# Substitutions in an antibody Fv against cytochrome c

A loop tyrosine stands out in the binding site on this alphaproteobacterial cytochrome c, where several antibody residues converge on it. Nearby helices present acidic side chains, a tryptophan and a histidine. All structures and binding outcomes here are predictions, with no experimental measurements behind them.

Target sequence: MQPVVSIKELMDSTVDPAADGVWDAVGTITTASGVDHHQPRSDEEWQAVRRHAVTLAEAMNLVMLDGRHAAPTGTRPGLGEQAPAQIEAAIRANPAQFDQFATATRDVAIDMVRAIDRHDVDAVMKLGGTLDDRCESCHVTYWYPNSPRPKT

Starting Fv: VH: EVQLVQSGAEVKKPGASVKVSCKASGYHFIRHNIHWVRQAPGQGLEWIGGIMLRYGFIYYRRKFQGRVTMTADTSTSTVYMELSSLRSEDTAVYYCARGKGNSSSSKVTLDYWGQGTLVTVSS VL: DVQVTQSPSSLSASVGDRVTITCRSSQSVDSYDGYTTLSWYLHKPGKAPQLLIYDISNRFSGVPDRFSGSGSGTDFTLTISSLQPEDFATYYCLQDDGGPGTFGQGTKVEIK

Structure prediction before any mutation:
């Protein structure tokens, strides 16, 4: 199996939208009249969230596919971002570590599917925080190693 | 619902500083960048700068470099913009706005906006 | 620094008219690279700006079908297919260059 797109393209097209779909499904919303709890409220809404979690889990498997470049040819690094060639060199230096980050994220997505199947809003919200930590850990390591914020 | 609520209007003298706050709610605070935009009377919109909350990177338009400081307090979900050495041409409505999507890039697409803060600089 | 020029600076139109506003950037926009993009905003006096179009051609949530965006390279267009009374406002494009954002000078759409 060969990669079709870069890691960046996979993030933009698949991973980020799927994660957003899960994160946006639950939360506390402040309005002019107070605080509301946002959550799925029908079988159809729960199934839509479930599709996002499944997409995220499978996309993390794709992230681990060998031979995937960090970004399209000629891509300039964004603000604070290390250059694509440096990201690729860091991955090549320890591919098992990169795969551990991807697997840890995938495992949260799998737990998310189980929580969604139970309609467990609190578990989905808590797992959303864990998912955020997993994404950040990988990004700080490979894209933003010079981040001034302390790692957690 | 995503909301950005800004501090109230300010009147300042030339040479002073102003610090405007922007409290975010309705979403996970550090997942989105926050940007500042102003509009002087009779003028168009002008982007001032932005803060990448997740990774702690801050960028300013060159024109404001050295006069503007952006900070954030994650415990209160609040971003601050301080503009120093105020001049009469700094009189404007200042907006904070949220960057759309949580990509790993510093893209500037502004989906939700604060109500605006009028800063008047007069002798 | 990127320069962004809108055309026209103002226009007068009637309800039901087709309105076209153009935005030209001194730097090419390639939304494929994940770093550059162009978006369109509506701004009425006394109100905050509102996002209309993001990533050149995508309508933001709740934006009516009459608004569309197009373009590539350095040239971009906002089209309002049938102007409504609530559409009389100032319109801005915003070009993002992987960090700094640059607004066009604005296009005021007035009732004829």
């Amino acid at each position: 199996m060969q990669p079709v797109v870069s890691i960046k393209e996979l993030m933009d097209s698949t991973v980020d939208p799927a994660a957003d779909g899960v994160w946006d499904a639950v939360g506390t919303i402040t309005t002019a009249s107070g605080v509301d709890h946002h959550q799925p409220r029908s079988d159809e809404e729960w199934q839509a969230v479930r599709r996002h979690a499944v997409t995220l889990a499978e996309a993390m498997n794709l992230v681990m596919l060998d031979g995937r470049h960090a970004a399209p040819t000629g891509t300039r690094p964004g603000l604070g971002e290390q250059a694509p060639a440096q990201i690729e060199a860091a991955i090549r230096a320890n591919p098992a570590q990169f795969d551990q980050f991807a697997t840890a994220t995938r495992d949260v997505a799998i737990d998310m599917v189980r929580a969604i199947d139970r309609h467990d809003v609190d578990a989905v919200m808590k797992l959303g925080g864990t998912l955020d930590d997993r994404c950040e850990s990988c990004h700080v390591t490979y894209w933003y190693p010079n981040s001034p914020r302390p790692k957690t | 619902e995503v909301q950005l609520v800004q501090s109230g209007a300010e009147v300042k003298k030339p040479g002073a500083s102003v610090k405007v706050s922007c409290k975010a709610s309705g979403y996970h605070f550090i997942r989105h960048n926050i940007h500042w935009v102003r509009q002087a009377p009779g003028q168009g919109l002008e982007w001032i700068g932005g803060i990448m909350l997740r990774y702690g990177f801050i960028y300013y338009r060159r024109k404001f470099q050295g006069r503007v400081t952006m900070t954030a307090d994650t415990s209160t979900s609040t971003v601050y913009m301080e503009l120093s050495s105020l001049r009469s041409e700094d009189t404007a409505v200042y907006y904070c706005a949220r960057g759309k999507g949580n990509s790993s890039s510093s893209k500037v697409t502004l989906d939700y906006w604060g109500q605006g803060t009028l800063v008047t600089v007069s002798s | 620094d990127v320069q962004v020029t809108q055309s026209p600076s103002s226009l007068s139109a009637s309800v039901g008219d087709r309105v076209t506003i153009t935005c030209r950037s001194s730097q090419s926009v390639d939304s494929y690279d994940g770093y550059t993009t162009l978006s369109w905003y509506l701004h009425k006096p006394g109100k905050a700006p509102q996002l209309l179009i993001y990533d050149i051609s995508n309508r933001f949530s709740g934006v009516p079908d009459r608004f569309s965006g197009s373009g590539s390279g350095t040239d971009f267009t906002l089209t309002i297919s049938s102007l409504q009374p609530e559409d009389f406002a100032t319109y801005y494009c915003l070009q993002d260059d992987g960090g700094p954002g640059t607004f066009g000078q604005g296009t005021k759409v007035e009732i004829k």

Numbering is sequential along each chain. Antibody residues are labelled heavy-chain or light-chain, and all others belong to the target. Each trial modifies the reference, the best design so far, which is initially the starting Fv.

Trial 1. Following heavy-chain H28F and S106K, the complex shows impaired predicted binding. The original histidine only grazes target D132, and the serine only grazes L79. Such marginal contacts do not explain the loss, and the variant cannot be placed reliably on the target.

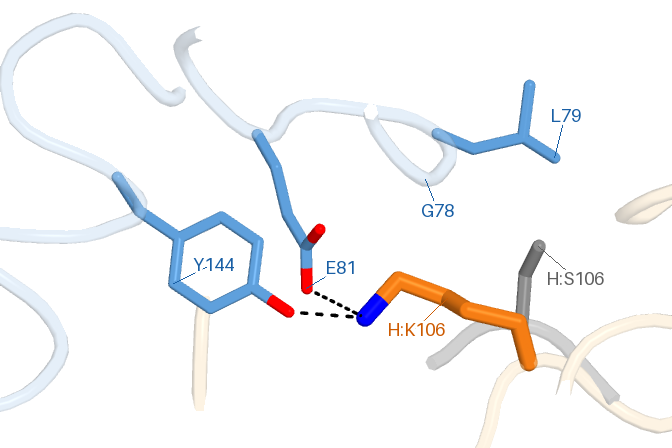
Heavy-chain S106K near target L79, E81 and Y144, with the old side chain gray, the new one orange and target residues blue. The close-ups each come from a single predicted structure, whose polar contacts are dashed; the text goes by what most predictions agree on, which may be fewer bonds.

Trial 2. The predicted outcome of heavy-chain R54E and F57L is a large loss of binding. In the reference, the CDR-H2 arginine forms salt bridges with D132 and E136, while the phenylalanine lies against L79, G80, Y144, S147 and P148. Glutamate probably repels the acidic pair, and leucine may cover less surface, but the two effects cannot be separated.

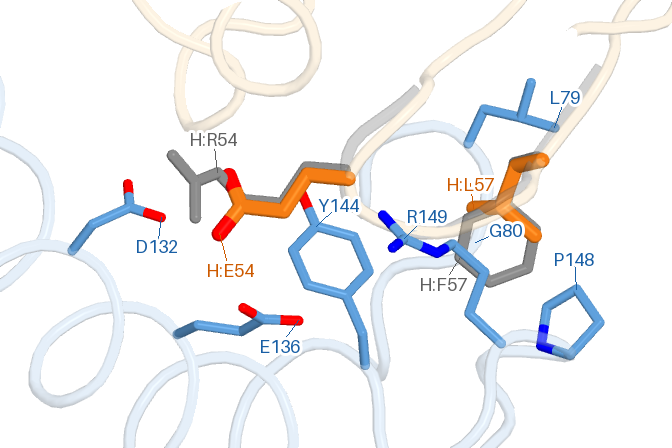
Heavy-chain R54E and F57L, laid onto the reference pose, with target L79, D132, E136 and Y144.

Trial 3. The modelled consequence of heavy-chain Y55F and light-chain Y35S is weakened binding. The heavy-chain tyrosine hydrogen-bonds to H139, and phenylalanine lacks its hydroxyl. The light-chain tyrosine hydrogen-bonds to E81 and rests against K8, T75, R76 and G78, a surface too broad for serine. Either change could be responsible.

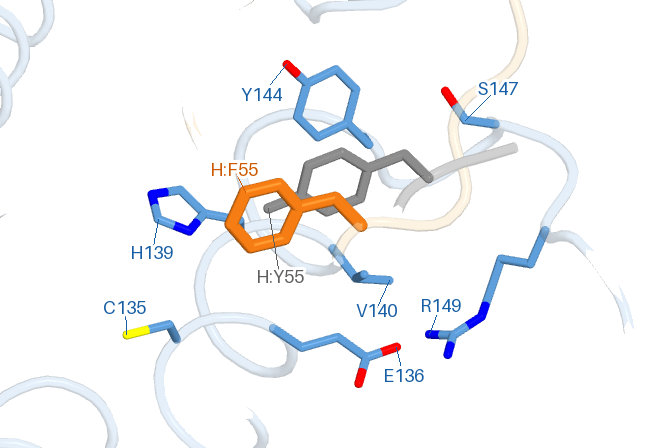
Heavy-chain Y55F with target H139, V140, Y144 and S147.

Trial 4. Given heavy-chain R31Y, the variant is expected to fall far short of the reference in binding. This CDR-H1 arginine lies against W23 and forms a salt bridge with D132. Tyrosine offers a ring for packing but no positive charge, which suggests that the charge pairing matters.

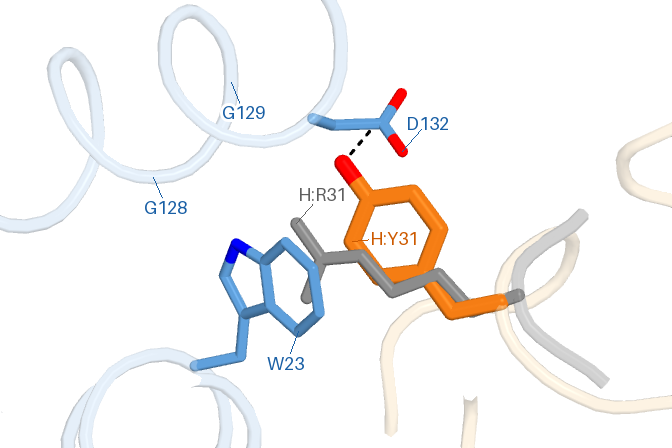
Heavy-chain R31Y with target W23 and D132.

Trial 5. Heavy-chain Y55R amounts to a large downgrade in predicted binding. The tyrosine sits against H139, V140 and Y144, with hydrogen bonds to H139 and, through a backbone contact, S147. No dependable pose emerges for the variant. A flexible, charged side chain is probably a poor substitute for a ring against this partly nonpolar patch.

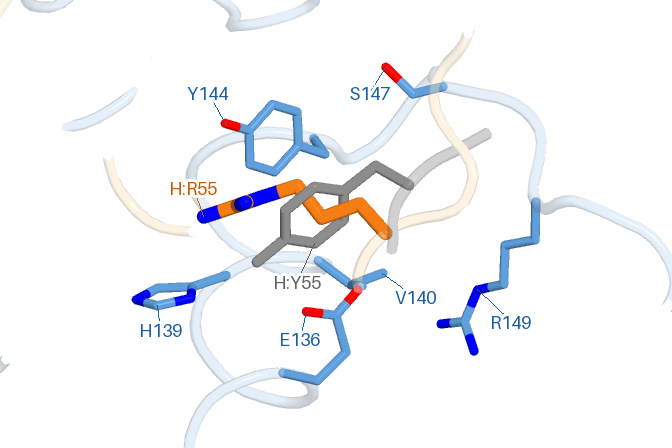
Heavy-chain Y55R with target H139, V140 and Y144.

Trial 6. Following heavy-chain R54H, the modelled complex shows impaired binding. Histidine is shorter than arginine and mostly uncharged at neutral pH, so it is unlikely to maintain the salt bridges to D132 and E136. This single substitution shows a predicted cost even without charge reversal.

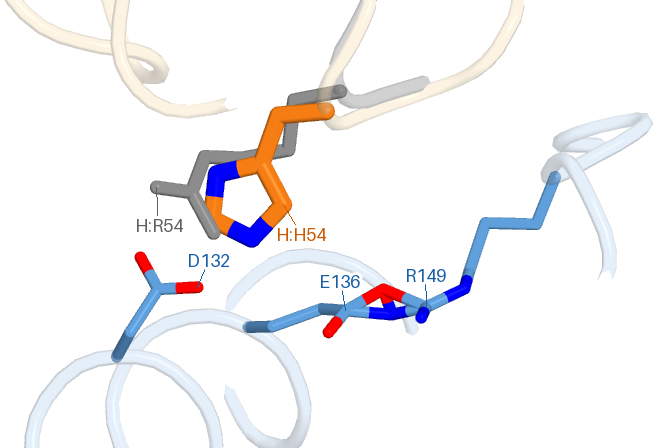
Heavy-chain R54H with target D132, E136 and R149.

Trial 7. The computed outcome of heavy-chain R31L and S106V is a large loss in target engagement. Leucine cannot pair with D132 as the arginine does, whereas valine replaces a serine that only brushes L79. Trial 4 makes the arginine the likelier cause, although valine may contribute.

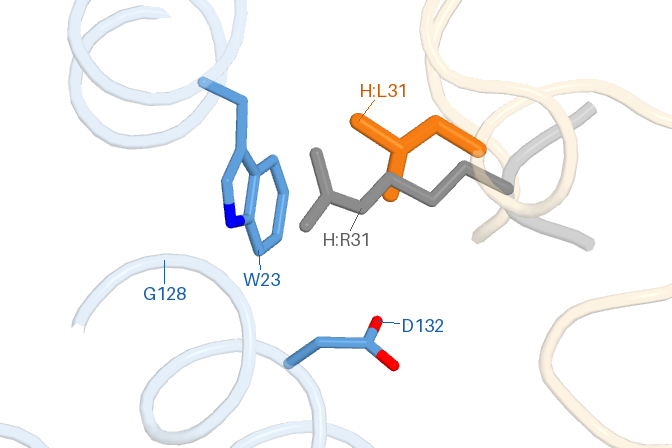
Heavy-chain R31L with target W23, G128 and D132.

Trial 8. The predicted consequence of heavy-chain G26A and Y55H is greatly weakened binding. The glycine scarcely meets T28, while the tyrosine is closely engaged with H139, V140 and Y144. Histidine's smaller, more polar ring may fit that surface poorly, though its effect is not isolated.

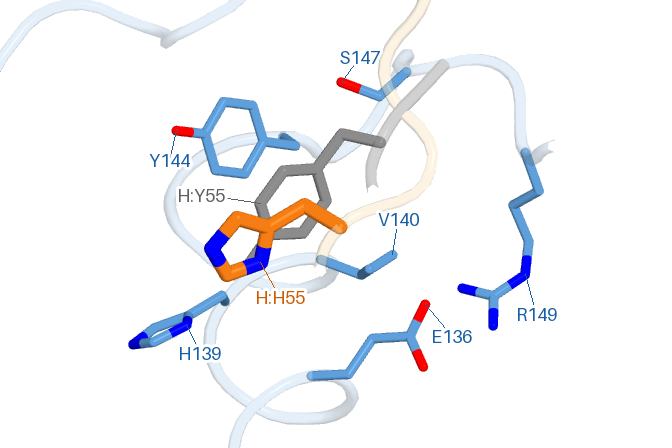
Heavy-chain Y55H with target H139, V140 and Y144.

Trial 9. Given heavy-chain R54S and S104R, the variant is expected to bind less well than the reference. The first substitution removes the charge facing D132 and E136. The second enlarges a CDR-H3 residue that shares a backbone hydrogen bond with Y144. Net charge is unchanged, so the placement of the arginine appears to matter.

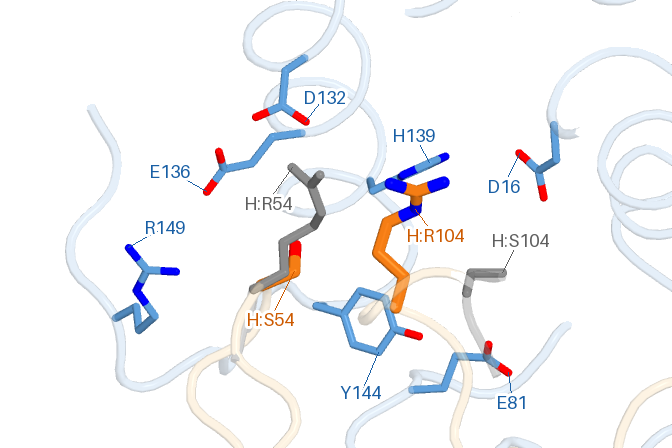
Heavy-chain R54S and S104R, laid onto the reference pose, with target D132, E136 and Y144.

Trial 10. Heavy-chain Y55F with light-chain D33F represents a large downgrade in computed binding. The hydroxyl available to H139 is again removed, and a bulky hydrophobic ring replaces an aspartate at the edge of K8 and T75. The loss exceeds that in trial 3, but without a reliable pose the contacts do not explain the difference.

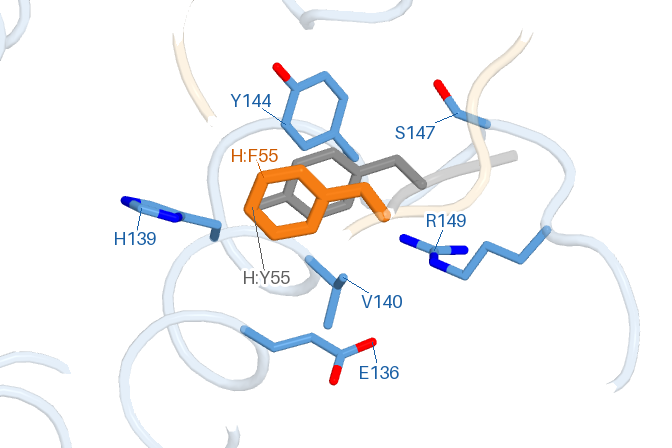
Heavy-chain Y55F with target E136, H139, V140 and Y144.

Trial 11. Following heavy-chain G26R, the complex shows essentially unchanged predicted binding. A glancing contact with T28 gives way to one with T30, and heavy-chain S106 settles against L79. This peripheral position seems to accommodate a large side chain without benefit, and the substitution is not retained.

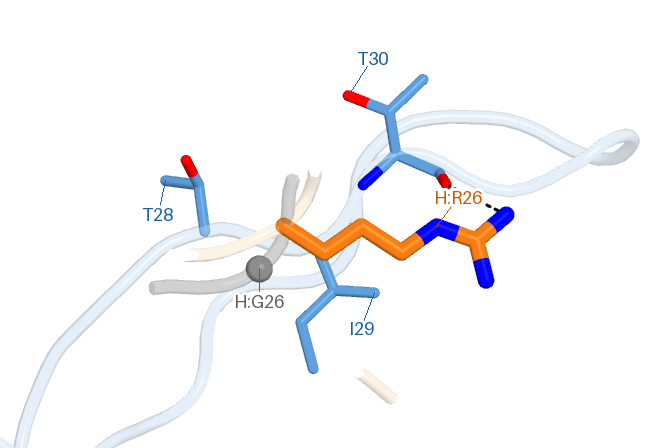
Heavy-chain G26R with target T28, I29 and T30.

Trial 12. The predicted outcome of heavy-chain M52L and Y55D is a large loss of binding. Both original residues lie against Y144. Leucine remains hydrophobic, whereas aspartate replaces a ring with a short negative group near an acidic helix. The aspartate is the more plausible cause, but the pair is tested only together.

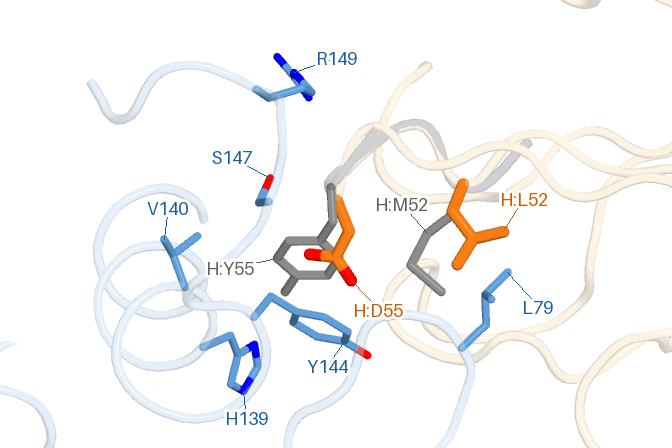
Heavy-chain M52L and Y55D, laid onto the reference pose, with target L79, H139, V140 and Y144.

Trial 13. The computed consequence of light-chain D97S is weakened binding. This CDR-L3 aspartate makes only slight contact with R76, and the variant's position on the target is uncertain. Lost electrostatic attraction is possible, but the contacts alone do not account for the result.

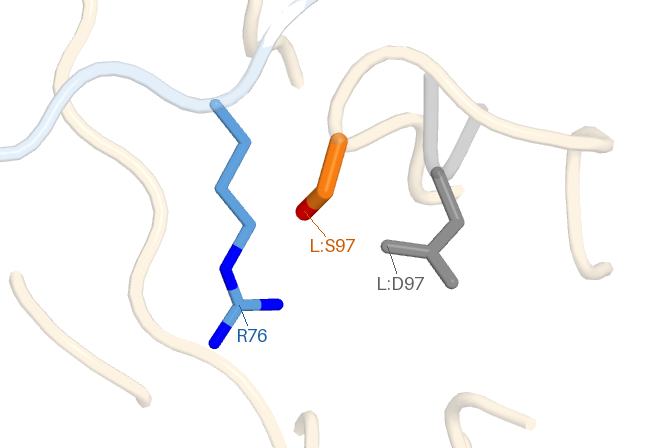
Light-chain D97S with target R76.

Trial 14. Given light-chain G98Y, the variant is expected to surpass the reference in binding. Glycine only skims L79, whereas the tyrosine lies against T75 and R76, probably covering loop surface that was previously unused. Heavy-chain R54 also gains packing against E136. This variant becomes the reference.

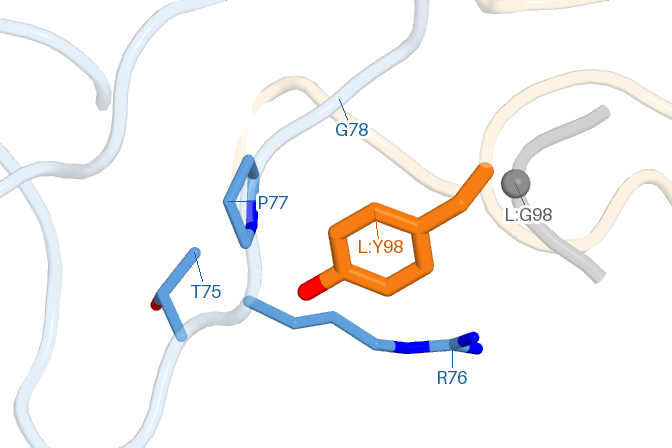
Light-chain G98Y with target T75, R76, P77 and G78.

Trial 15. Heavy-chain L53I and N102S together amount to an upgrade in predicted binding. The leucine grazes P150, while the isoleucine side chain finds no consistent partner. The serine keeps the asparagine's faint contact with D16 and adds one with D20. These small shifts do not clearly explain the gain or assign it to either substitution. Both are carried forward.

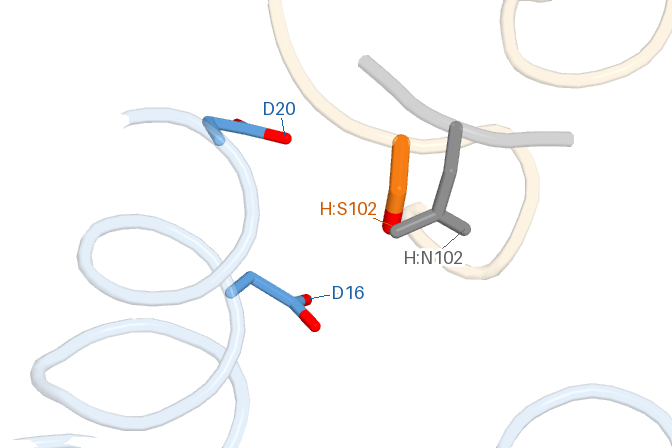
Heavy-chain N102S with target D16 and D20.

Trial 16. Following light-chain Y35Q and D97Y, the modelled complex shows impaired binding. Glutamine gives up the tyrosine's packing against K8, T75, G78 and E81 and its hydrogen bond to E81, and only brushes D12. The aspartate forms a salt bridge with R76 in the current reference, whereas its replacement makes no stable contact. Elsewhere, heavy-chain S104 loses a backbone hydrogen bond to K8, and light-chain D33 approaches the like-charged D12. New packing of light-chain Y32 against T75 apparently cannot compensate, and neither substitution is kept.

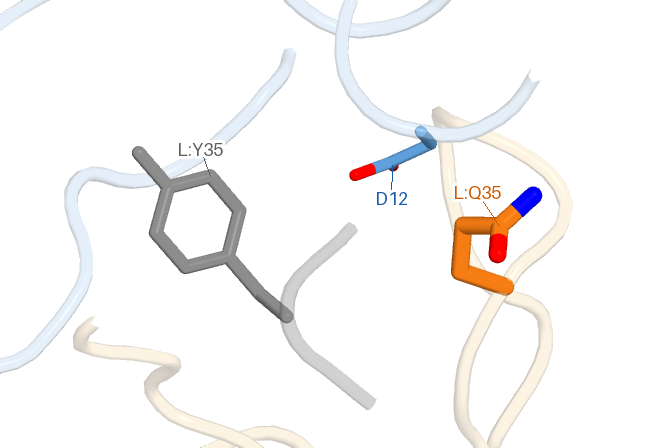
Light-chain Y35Q with target D12, the earlier binder laid onto the new pose.

Trial 17. The predicted outcome of heavy-chain S103L is an improvement in target engagement. Serine has no persistent contact, while leucine fits against D16, W23, C135 and H139, probably burying nonpolar surface between the helices. In addition, heavy-chain S102 gains a hydrogen bond to D20, heavy-chain R31 packs against D132, and heavy-chain E1 meets I29. The substitution is retained.

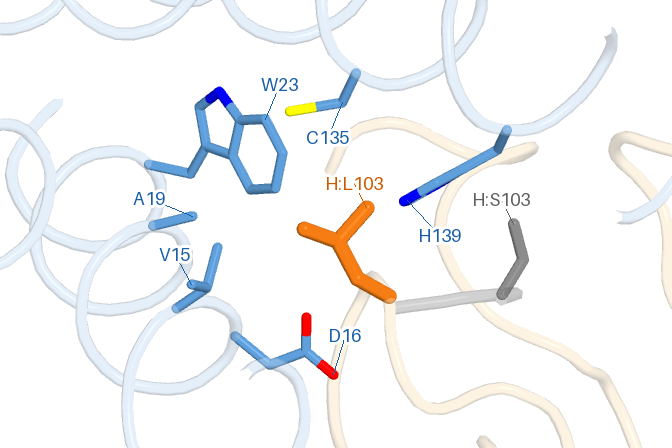
Heavy-chain S103L with target D16, W23, C135 and H139, the earlier binder laid onto the new pose.

The best design overall combines heavy-chain L53I, N102S and S103L with light-chain G98Y. It is predicted to bind far better than the starting Fv, and its interface is modelled with confidence.

Final Fv: VH: EVQLVQSGAEVKKPGASVKVSCKASGYHFIRHNIHWVRQAPGQGLEWIGGIMIRYGFIYYRRKFQGRVTMTADTSTSTVYMELSSLRSEDTAVYYCARGKGSLSSSKVTLDYWGQGTLVTVSS VL: DVQVTQSPSSLSASVGDRVTITCRSSQSVDSYDGYTTLSWYLHKPGKAPQLLIYDISNRFSGVPDRFSGSGSGTDFTLTISSLQPEDFATYYCLQDDYGPGTFGQGTKVEIK

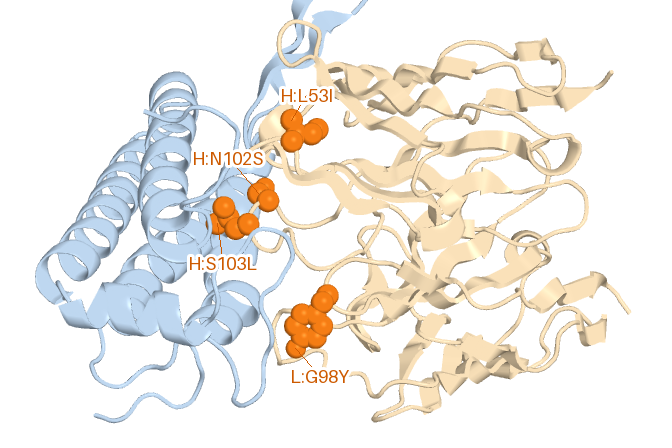
The final complex, with the target pale blue, the binder pale orange and side chains that differ from the start as orange spheres.

On the target's helices, the predictions favor arginines at heavy-chain 31, facing D132, and heavy-chain 54, facing D132 and E136. They also favor a hydrophobic side chain, here leucine, at heavy-chain 103 against W23, C135 and H139. Heavy-chain S102 and K107 supply polar partners for target D20 and D12, respectively, although their individual contributions are untested.

On the target's loops, the predictions favor aromatic surface. Heavy-chain Y55 and F57 join heavy-chain M52 around target Y144, and every variant that replaces this antibody tyrosine fares worse, even with another ring. Light-chain Y35 and Y98 cover parts of the target loop from T75 to E81, while light-chain D97 provides an acidic partner for R76.

The models argue against neutralizing or reversing the charges at heavy-chain 31 and 54 or light-chain 97, and against shrinking the rings already in contact. Added bulk is favored where it reaches unoccupied target surface, as at heavy-chain 103 and light-chain 98, but brings no predicted gain at the peripheral heavy-chain position 26.